Mutations in a minibinder against a HAD-IA family hydrolase

The starting design is a 66-residue helical minibinder that rests its first two helices against a HAD-IA family hydrolase from Bacillota.

Target sequence: MKYKLVIFDLDGTLLNTLDDLVDSTNYALSKNHLPTRTLNEICSFVGNGIRKLIERSLPEGSSDTVVNQVHLDFTDYYIDHCNDKTTAYPGIVELLEKLKKLGVHSAVVSNKADDAVKQLCNLYFSNVIDFALGHKVGVPCKPEPDSVFMVLDEFSCEKSEAVFVGDSDIDIQTARNSGMDCICVSWGFREAEFLKKKGATTIISSPDELIGYLV

Starting binder sequence: MTRTERIRELMRLIIEVIEGASPEDIEEVMRLFNDFLSQSSSEELYQEIKERLEALKAENEEEAAQ

Backbone model:
Amino acid sequence: MKYKLVIFDLDGTLLNTLDDLVDSTNYALSKNHLPTRTLNEICSFVGNGIRKLIERSLPEGSSDTVVNQVHLDFTDYYIDHCNDKTTAYPGIVELLEKLKKLGVHSAVVSNKADDAVKQLCNLYFSNVIDFALGHKVGVPCKPEPDSVFMVLDEFSCEKSEAVFVGDSDIDIQTARNSGMDCICVSWGFREAEFLKKKGATTIISSPDELIGYLV
Amino acid sequence: MTRTERIRELMRLIIEVIEGASPEDIEEVMRLFNDFLSQSSSEELYQEIKERLEALKAENEEEAAQ
Repeated sequence: MKYKLVIFDLDGTLLNTLDDLVDSTNYALSKNHLPTRTLNEICSFVGNGIRKLIERSLPEGSSDTVVNQVHLDFTDYYIDHCNDKTTAYPGIVELLEKLKKLGVHSAVVSNKADDAVKQLCNLYFSNVIDFALGHKVGVPCKPEPDSVFMVLDEFSCEKSEAVFVGDSDIDIQTARNSGMDCICVSWGFREAEFLKKKGATTIISSPDELIGYLV
Repeated sequence: MTRTERIRELMRLIIEVIEGASPEDIEEVMRLFNDFLSQSSSEELYQEIKERLEALKAENEEEAAQ
């Protein structure tokens, strides 16, 4: 096998979380008597944290008071509804099962809070994800390589023996900063054209295609 | 406490504090909350934020009593 370890992003790579983000964003906007956003608009706003998602979703010129209130209302709804529609992308569980049978380790690195990442991976990917790491206090988020290095250490794996798999420009930059190979997926939050512009050299359109890159 | 329980408690405290708080205190409170939401919900971080919110609440109540 060319790689001993595959490190995955979570949101937009393994889990399709977009519909729940859309529902929570539009709940908060509607509660505050503000215009709602389309799925495509919200998809373009995701990727830089919830505060930024809220700011981008609001009408131009919205006050900090309005941003704060919508952020709070988003959070109040999201904590109870974040798994209403969230599912693994088609083919992901099958891929992870195949990696396990091949003796290839699967890990997760996400900018989502570490306890949330571990909980989601236990709920959706029990027995097929070997290690999951989210954002920990004192550890810089992606695109900084720190979390990737912690995962490499966990498996006693060299960066040349691992590949990063993600759906965004943040993942491309993370792999670059880590000195490791990157495979981008086009089924997540970004189009293949955008990923190419951001420097993606390998883009796959379905999970089963990944197996061909491991040999 | 679960992450959800910690978030709910912090939100309850924020709502109690924010109405009487200065713009600077509101900014600090929202920054701390956003940091908590984006990071691990350690007991230590939760207690730090909770203590700060309770201090602001006490300051507001003391000023209202004068």

Binder helices 1 and 2 lie along the target helix that carries L72, T75 and I79. The end of helix 2 and the following loop reach target H135 and V137, while binder R3 and R8 form salt bridges with target D115 and D80, respectively. All structures here are models, and the changes in binding are estimates that no experiment has checked. Each mutant is built on the best design so far, called the baseline, and compared with it.

1. S40Y replaces a binder loop serine whose backbone hydrogen-bonds to the backbone of target H135. Predicted affinity is lower. The mutant cannot be placed reliably on the target, so it is only a guess that the loop has trouble accommodating an aromatic ring.

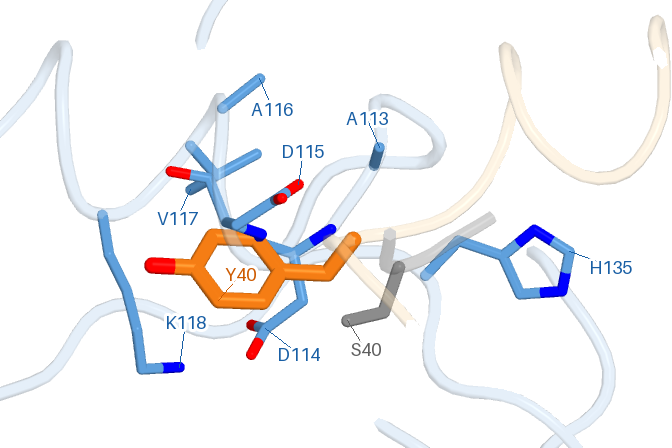
S40Y overlaid on the baseline pose near target D115 and H135, with the old side chain gray, the new one orange and target residues blue. Throughout, dashed lines are the polar contacts of just the one model drawn; the discussion ignores those that don't recur across predictions.

2. Q39V and S40Q alter a glutamine lying against target H135 and V137 and the serine bonded to target H135. Predicted affinity is essentially unchanged, and the baseline stays. The binder adopts a different pose in which neither new residue keeps a consistent contact, so the result says little about the original contacts.

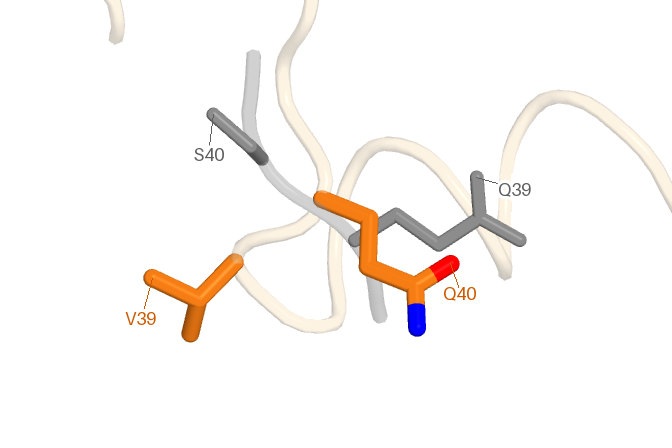
Q39V and S40Q, with the baseline binder overlaid on the mutant's pose.

3. S38L and S40N change both serines that hydrogen-bond to target H135. The pair is computed to be unfavorable. No dependable binding mode emerges, and the effects of the two mutations cannot be separated.

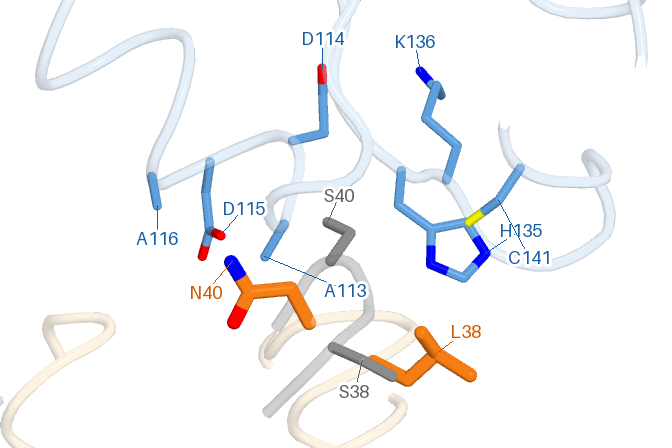
S38L and S40N overlaid on the baseline pose near target A113, H135 and C141.

4. I7Y puts tyrosine in place of a helix 1 isoleucine that rests on target I79. Predicted affinity falls. The mutant's placement is uncertain, though a large ring with a polar tip may fit this aliphatic contact poorly.

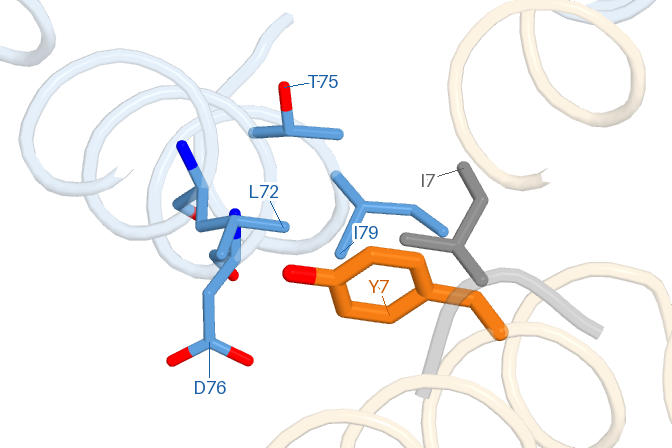
I7Y beside target L72, T75, D76 and I79.

5. F33M changes a helix 2 residue touching target L72, and L45F a helix 3 residue with no persistent target contact. The mutant has lower predicted affinity. Without a trustworthy pose, there are no contacts to explain why.

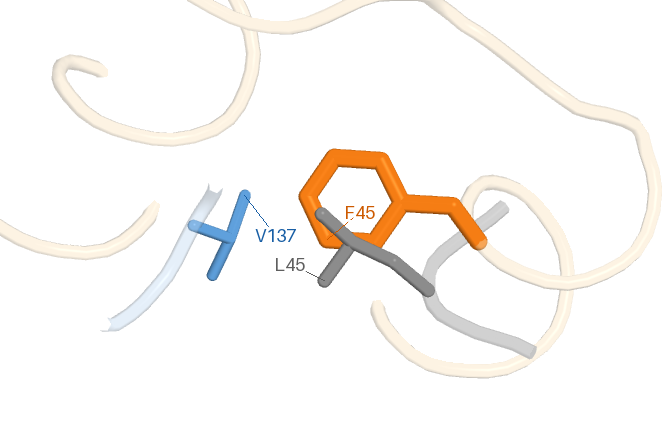
L45F near target V137.

6. I7V and F33I shrink the side chains that meet target I79 and L72, respectively. Together they are computed to be unfavorable, leaving the starting design as the baseline. The pose is again unresolved; reduced hydrophobic coverage of the target helix is one possible cause.

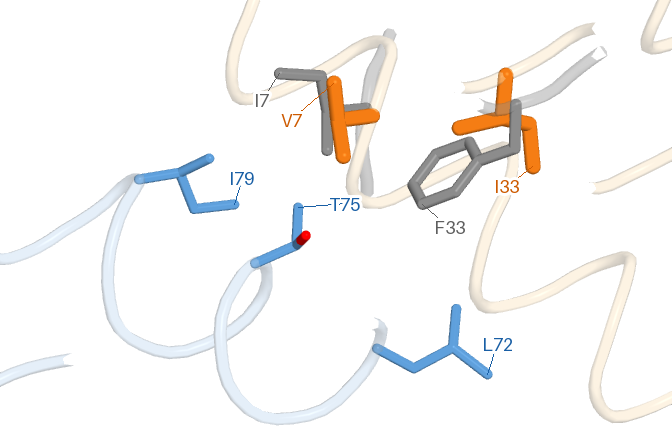
I7V and F33I overlaid on the baseline pose beside target L72, T75 and I79.

7. S38E replaces the serine near the end of helix 2 that makes a backbone hydrogen bond with target H135. Predicted affinity rises sharply, and this mutant becomes the baseline. E38 lies against target G49, hydrogen-bonds to the backbone of target I50 and R51, and makes a backbone-to-backbone bond with target A113. Target I50 and R51 begin a helix, where exposed amide groups welcome a negative charge, so the glutamate probably acts as a helix cap.

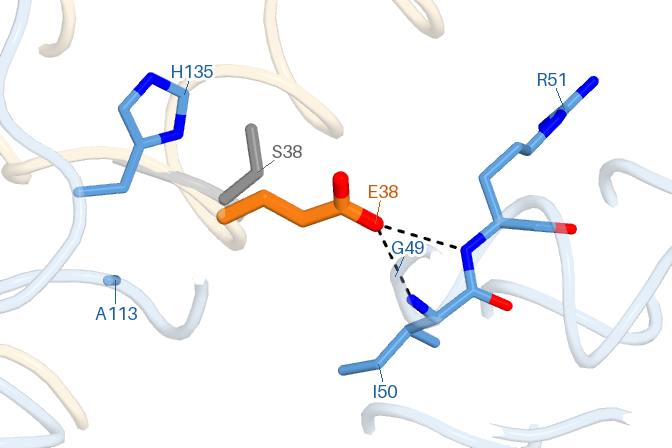
S38E among target G49, I50, R51, A113 and H135.

8. I15R changes a helix 1 residue with no regular target partner, and L37F a helix 2 residue touching target T75. Predicted affinity is higher, and both mutations carry forward. R15 forms a salt bridge with target D73, while F37 spans target I50, T75 and Y78. Binder M30 gains contact with target H71 and binder F33 with target T75, although binder R8 loses a salt bridge to target D76. Charge pairing, fuller hydrophobic packing or both could account for the gain.

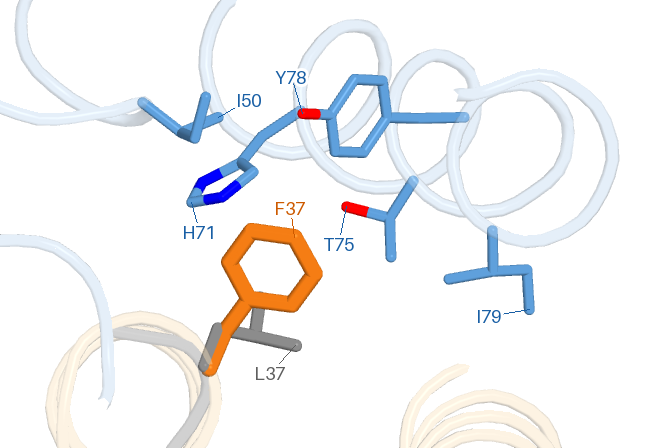
L37F beside target I50, T75 and Y78.

9. M11I replaces a helix 1 methionine lying on target T75 and D76, and S40I the loop serine bonded to the backbone of target H135. The combination is computed to be favorable and joins the baseline. I11 keeps the same partners, and I40 trades the hydrogen bond for packing against target H135. Binder E38 now also leans on target I50, while binder R15 comes near the like charge of target K31. A snugger fit may explain the result, but neither mutation can be credited alone.

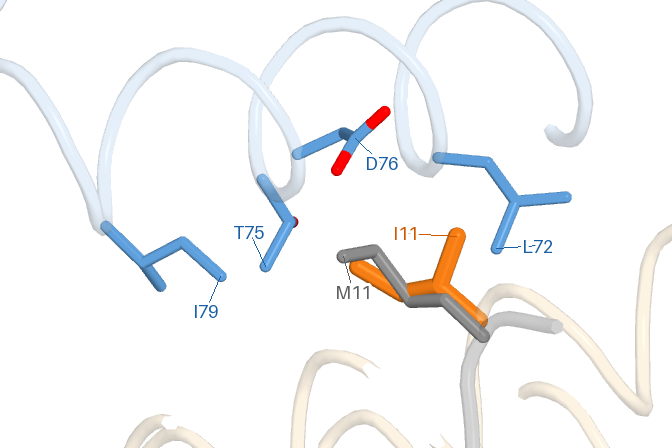
M11I beside target L72, T75, D76 and I79.

10. R8K alters the helix 1 arginine that touches target I79 and pairs with target D80, while E38W replaces the glutamate engaging target G49, I50 and A113. Predicted affinity falls. K8 retains both partners and adds bonds to target D76. W38 sits against target I50 and K112 without the glutamate's hydrogen bonds, and binder F37 loses target I50. Loss of the cap seems the likelier cause.

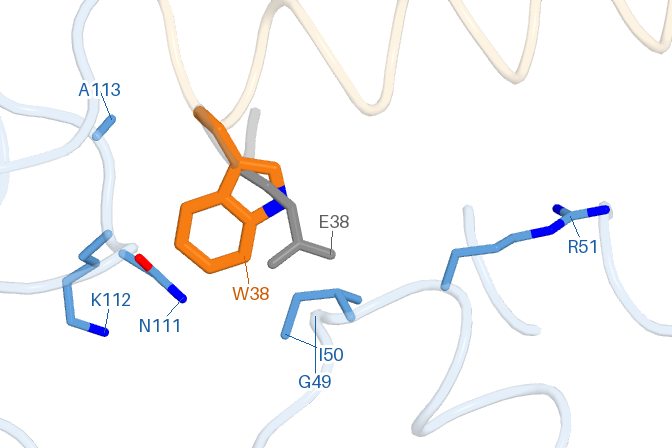
E38W among target G49, I50, R51, K112 and A113.

11. E38Y alone replaces that same glutamate at target G49, I50 and A113. The mutation is computed to be unfavorable. Y38 touches only target I50, while binder F37 gains target I79. Aromatic packing apparently cannot substitute for a carboxylate bonded to the target backbone.

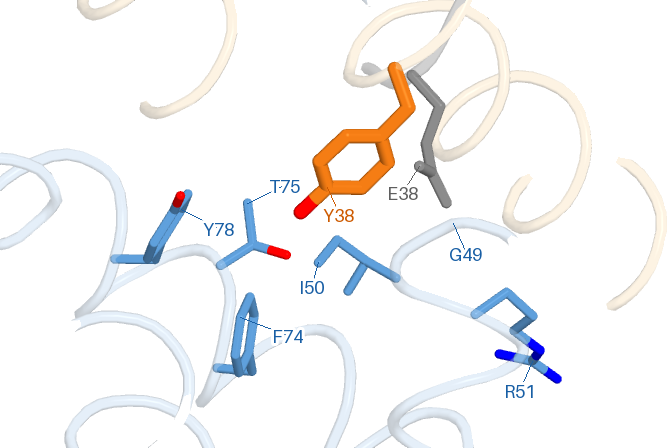
E38Y near target G49, I50, R51 and Y78.

12. M30T shortens a helix 2 side chain spanning target N68, H71 and L72, and Q39Y enlarges one resting on target H135. Predicted affinity is much lower. T30 touches and hydrogen-bonds to target N68 but no longer reaches the other two, whereas Y39 stays on target H135. This suggests that the missing methionine packing matters, though the tyrosine may contribute.

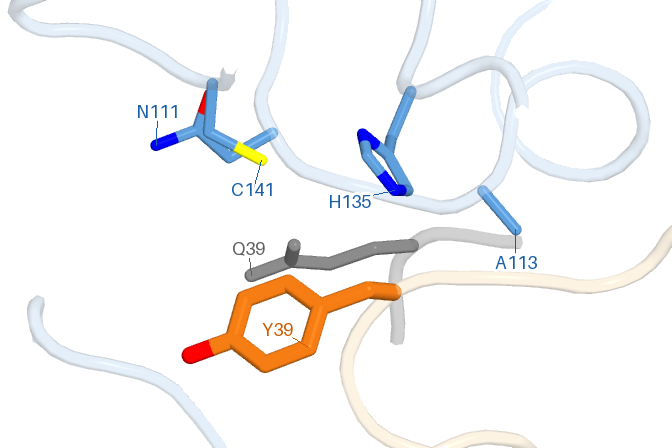
Q39Y near target N111, A113, H135 and C141.

13. N34W replaces a helix 2 asparagine in contact with target H71. Predicted affinity falls. W34 fits against target I50, H71, F74, T75 and Y78 and hydrogen-bonds to target H71 and T75, and binder I11 and I18 also gain contacts. However, binder T4, M30 and F37 lose target I79, N68 and I50, respectively. The bulky ring may unsettle the surrounding fit, but the contacts alone do not explain the outcome.

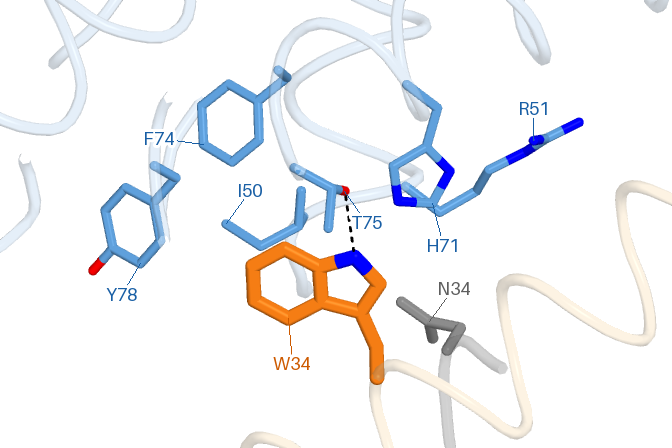
N34W among target I50, H71, F74, T75 and Y78.

14. R15Y replaces the arginine that now pairs with target D73 and D76 near target K31, and I18S an isoleucine that just grazes target N68, Q69 and L72. The mutant's predicted affinity is lower. Y15 lies on target L72 and D76 and hydrogen-bonds to target D73, while S18 makes no lasting contact. Binder N34 gains a hydrogen bond to target H71, and binder E27 approaches the like charge of target D64. Giving up salt bridges on this acidic surface plausibly costs more than the new contacts return.

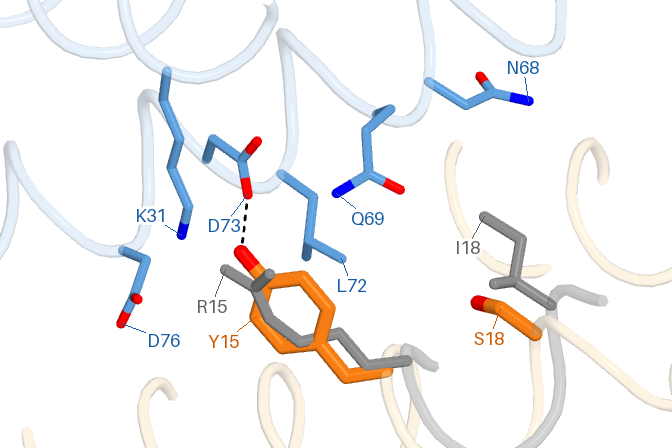
R15Y and I18S near target K31, Q69, L72, D73 and D76.

15. R3A removes a helix 1 arginine that pairs with target D115 and touches target A116, and E38V replaces the glutamate at target G49, I50 and A113. The pair is computed to be unfavorable. Neither new residue holds a target contact, and binder I40 parts from target H135. Losing either polar anchor could be responsible.

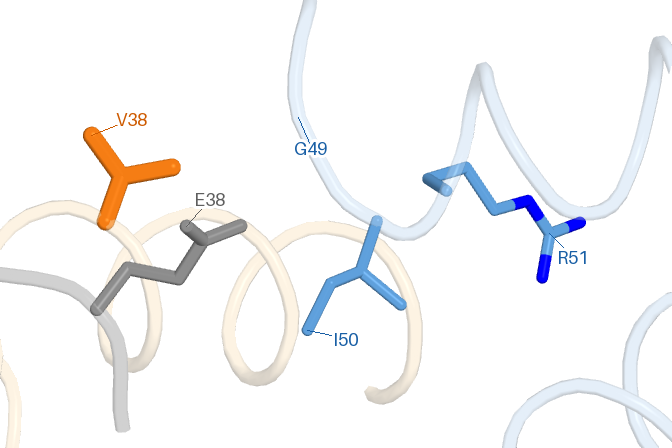
E38V near target G49, I50 and R51.

16. I7L changes the isoleucine on target I79, and M30T the methionine across target N68, H71 and L72. Predicted affinity falls steeply. L7 still meets target I79 and binder N34 gains a hydrogen bond to target H71, but T30 only brushes target R51 and N68. Both mutants containing M30T show large losses, which implicates that mutation, although it is never tested alone.

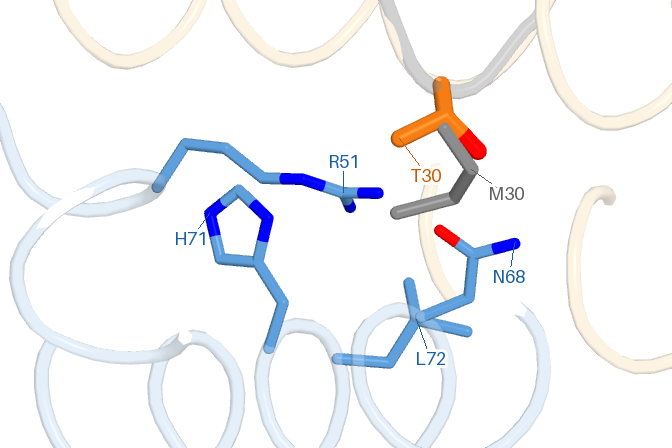
M30T near target R51, N68, H71 and L72.

The best design overall is mutant 9, which carries M11I, I15R, L37F, S38E and S40I. Its predicted affinity is far higher than that of the starting design, and its interface is modeled with confidence.

Final binder sequence: MTRTERIRELIRLIREVIEGASPEDIEEVMRLFNDFFEQISSEELYQEIKERLEALKAENEEEAAQ

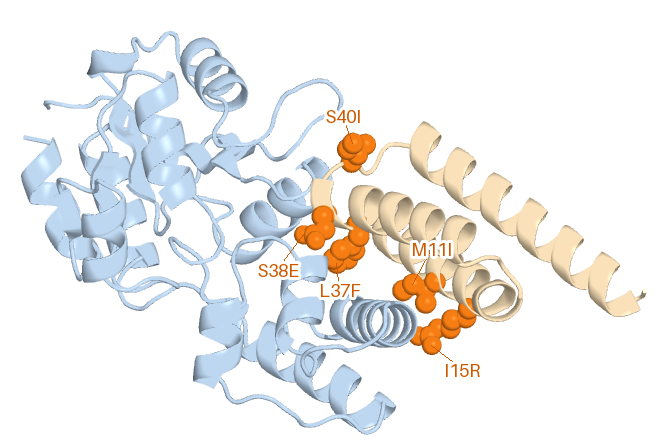
The whole final complex, with the target pale blue, the binder pale orange and side chains that differ from the start as orange spheres.

The predictions most clearly favor glutamate at binder position 38, where it can bond to the backbone at the start of the target's I50 helix. They also favor a hydrophobic face along the target helix from N68 to I79: a long side chain such as methionine at binder position 30, phenylalanines at 33 and 37, and aliphatic residues at 7, 11 and 14. Around that face, the best design places arginines at 3, 8 and 15 opposite target D115, D80 and the D73/D76 pair, respectively, and rests Q39 and I40 on target H135. Support for these positions comes mostly from paired mutations or modeled contacts, so it is less direct than for position 38.

The predictions disfavor aromatic or aliphatic residues at binder position 38, a short polar residue at 30, and mutants that remove the positive charge at 3 or 15. Large rings need care as well: phenylalanine at 37 is part of a computed gain, whereas tyrosine at 7 or 40 and tryptophan at 34 each lower predicted affinity.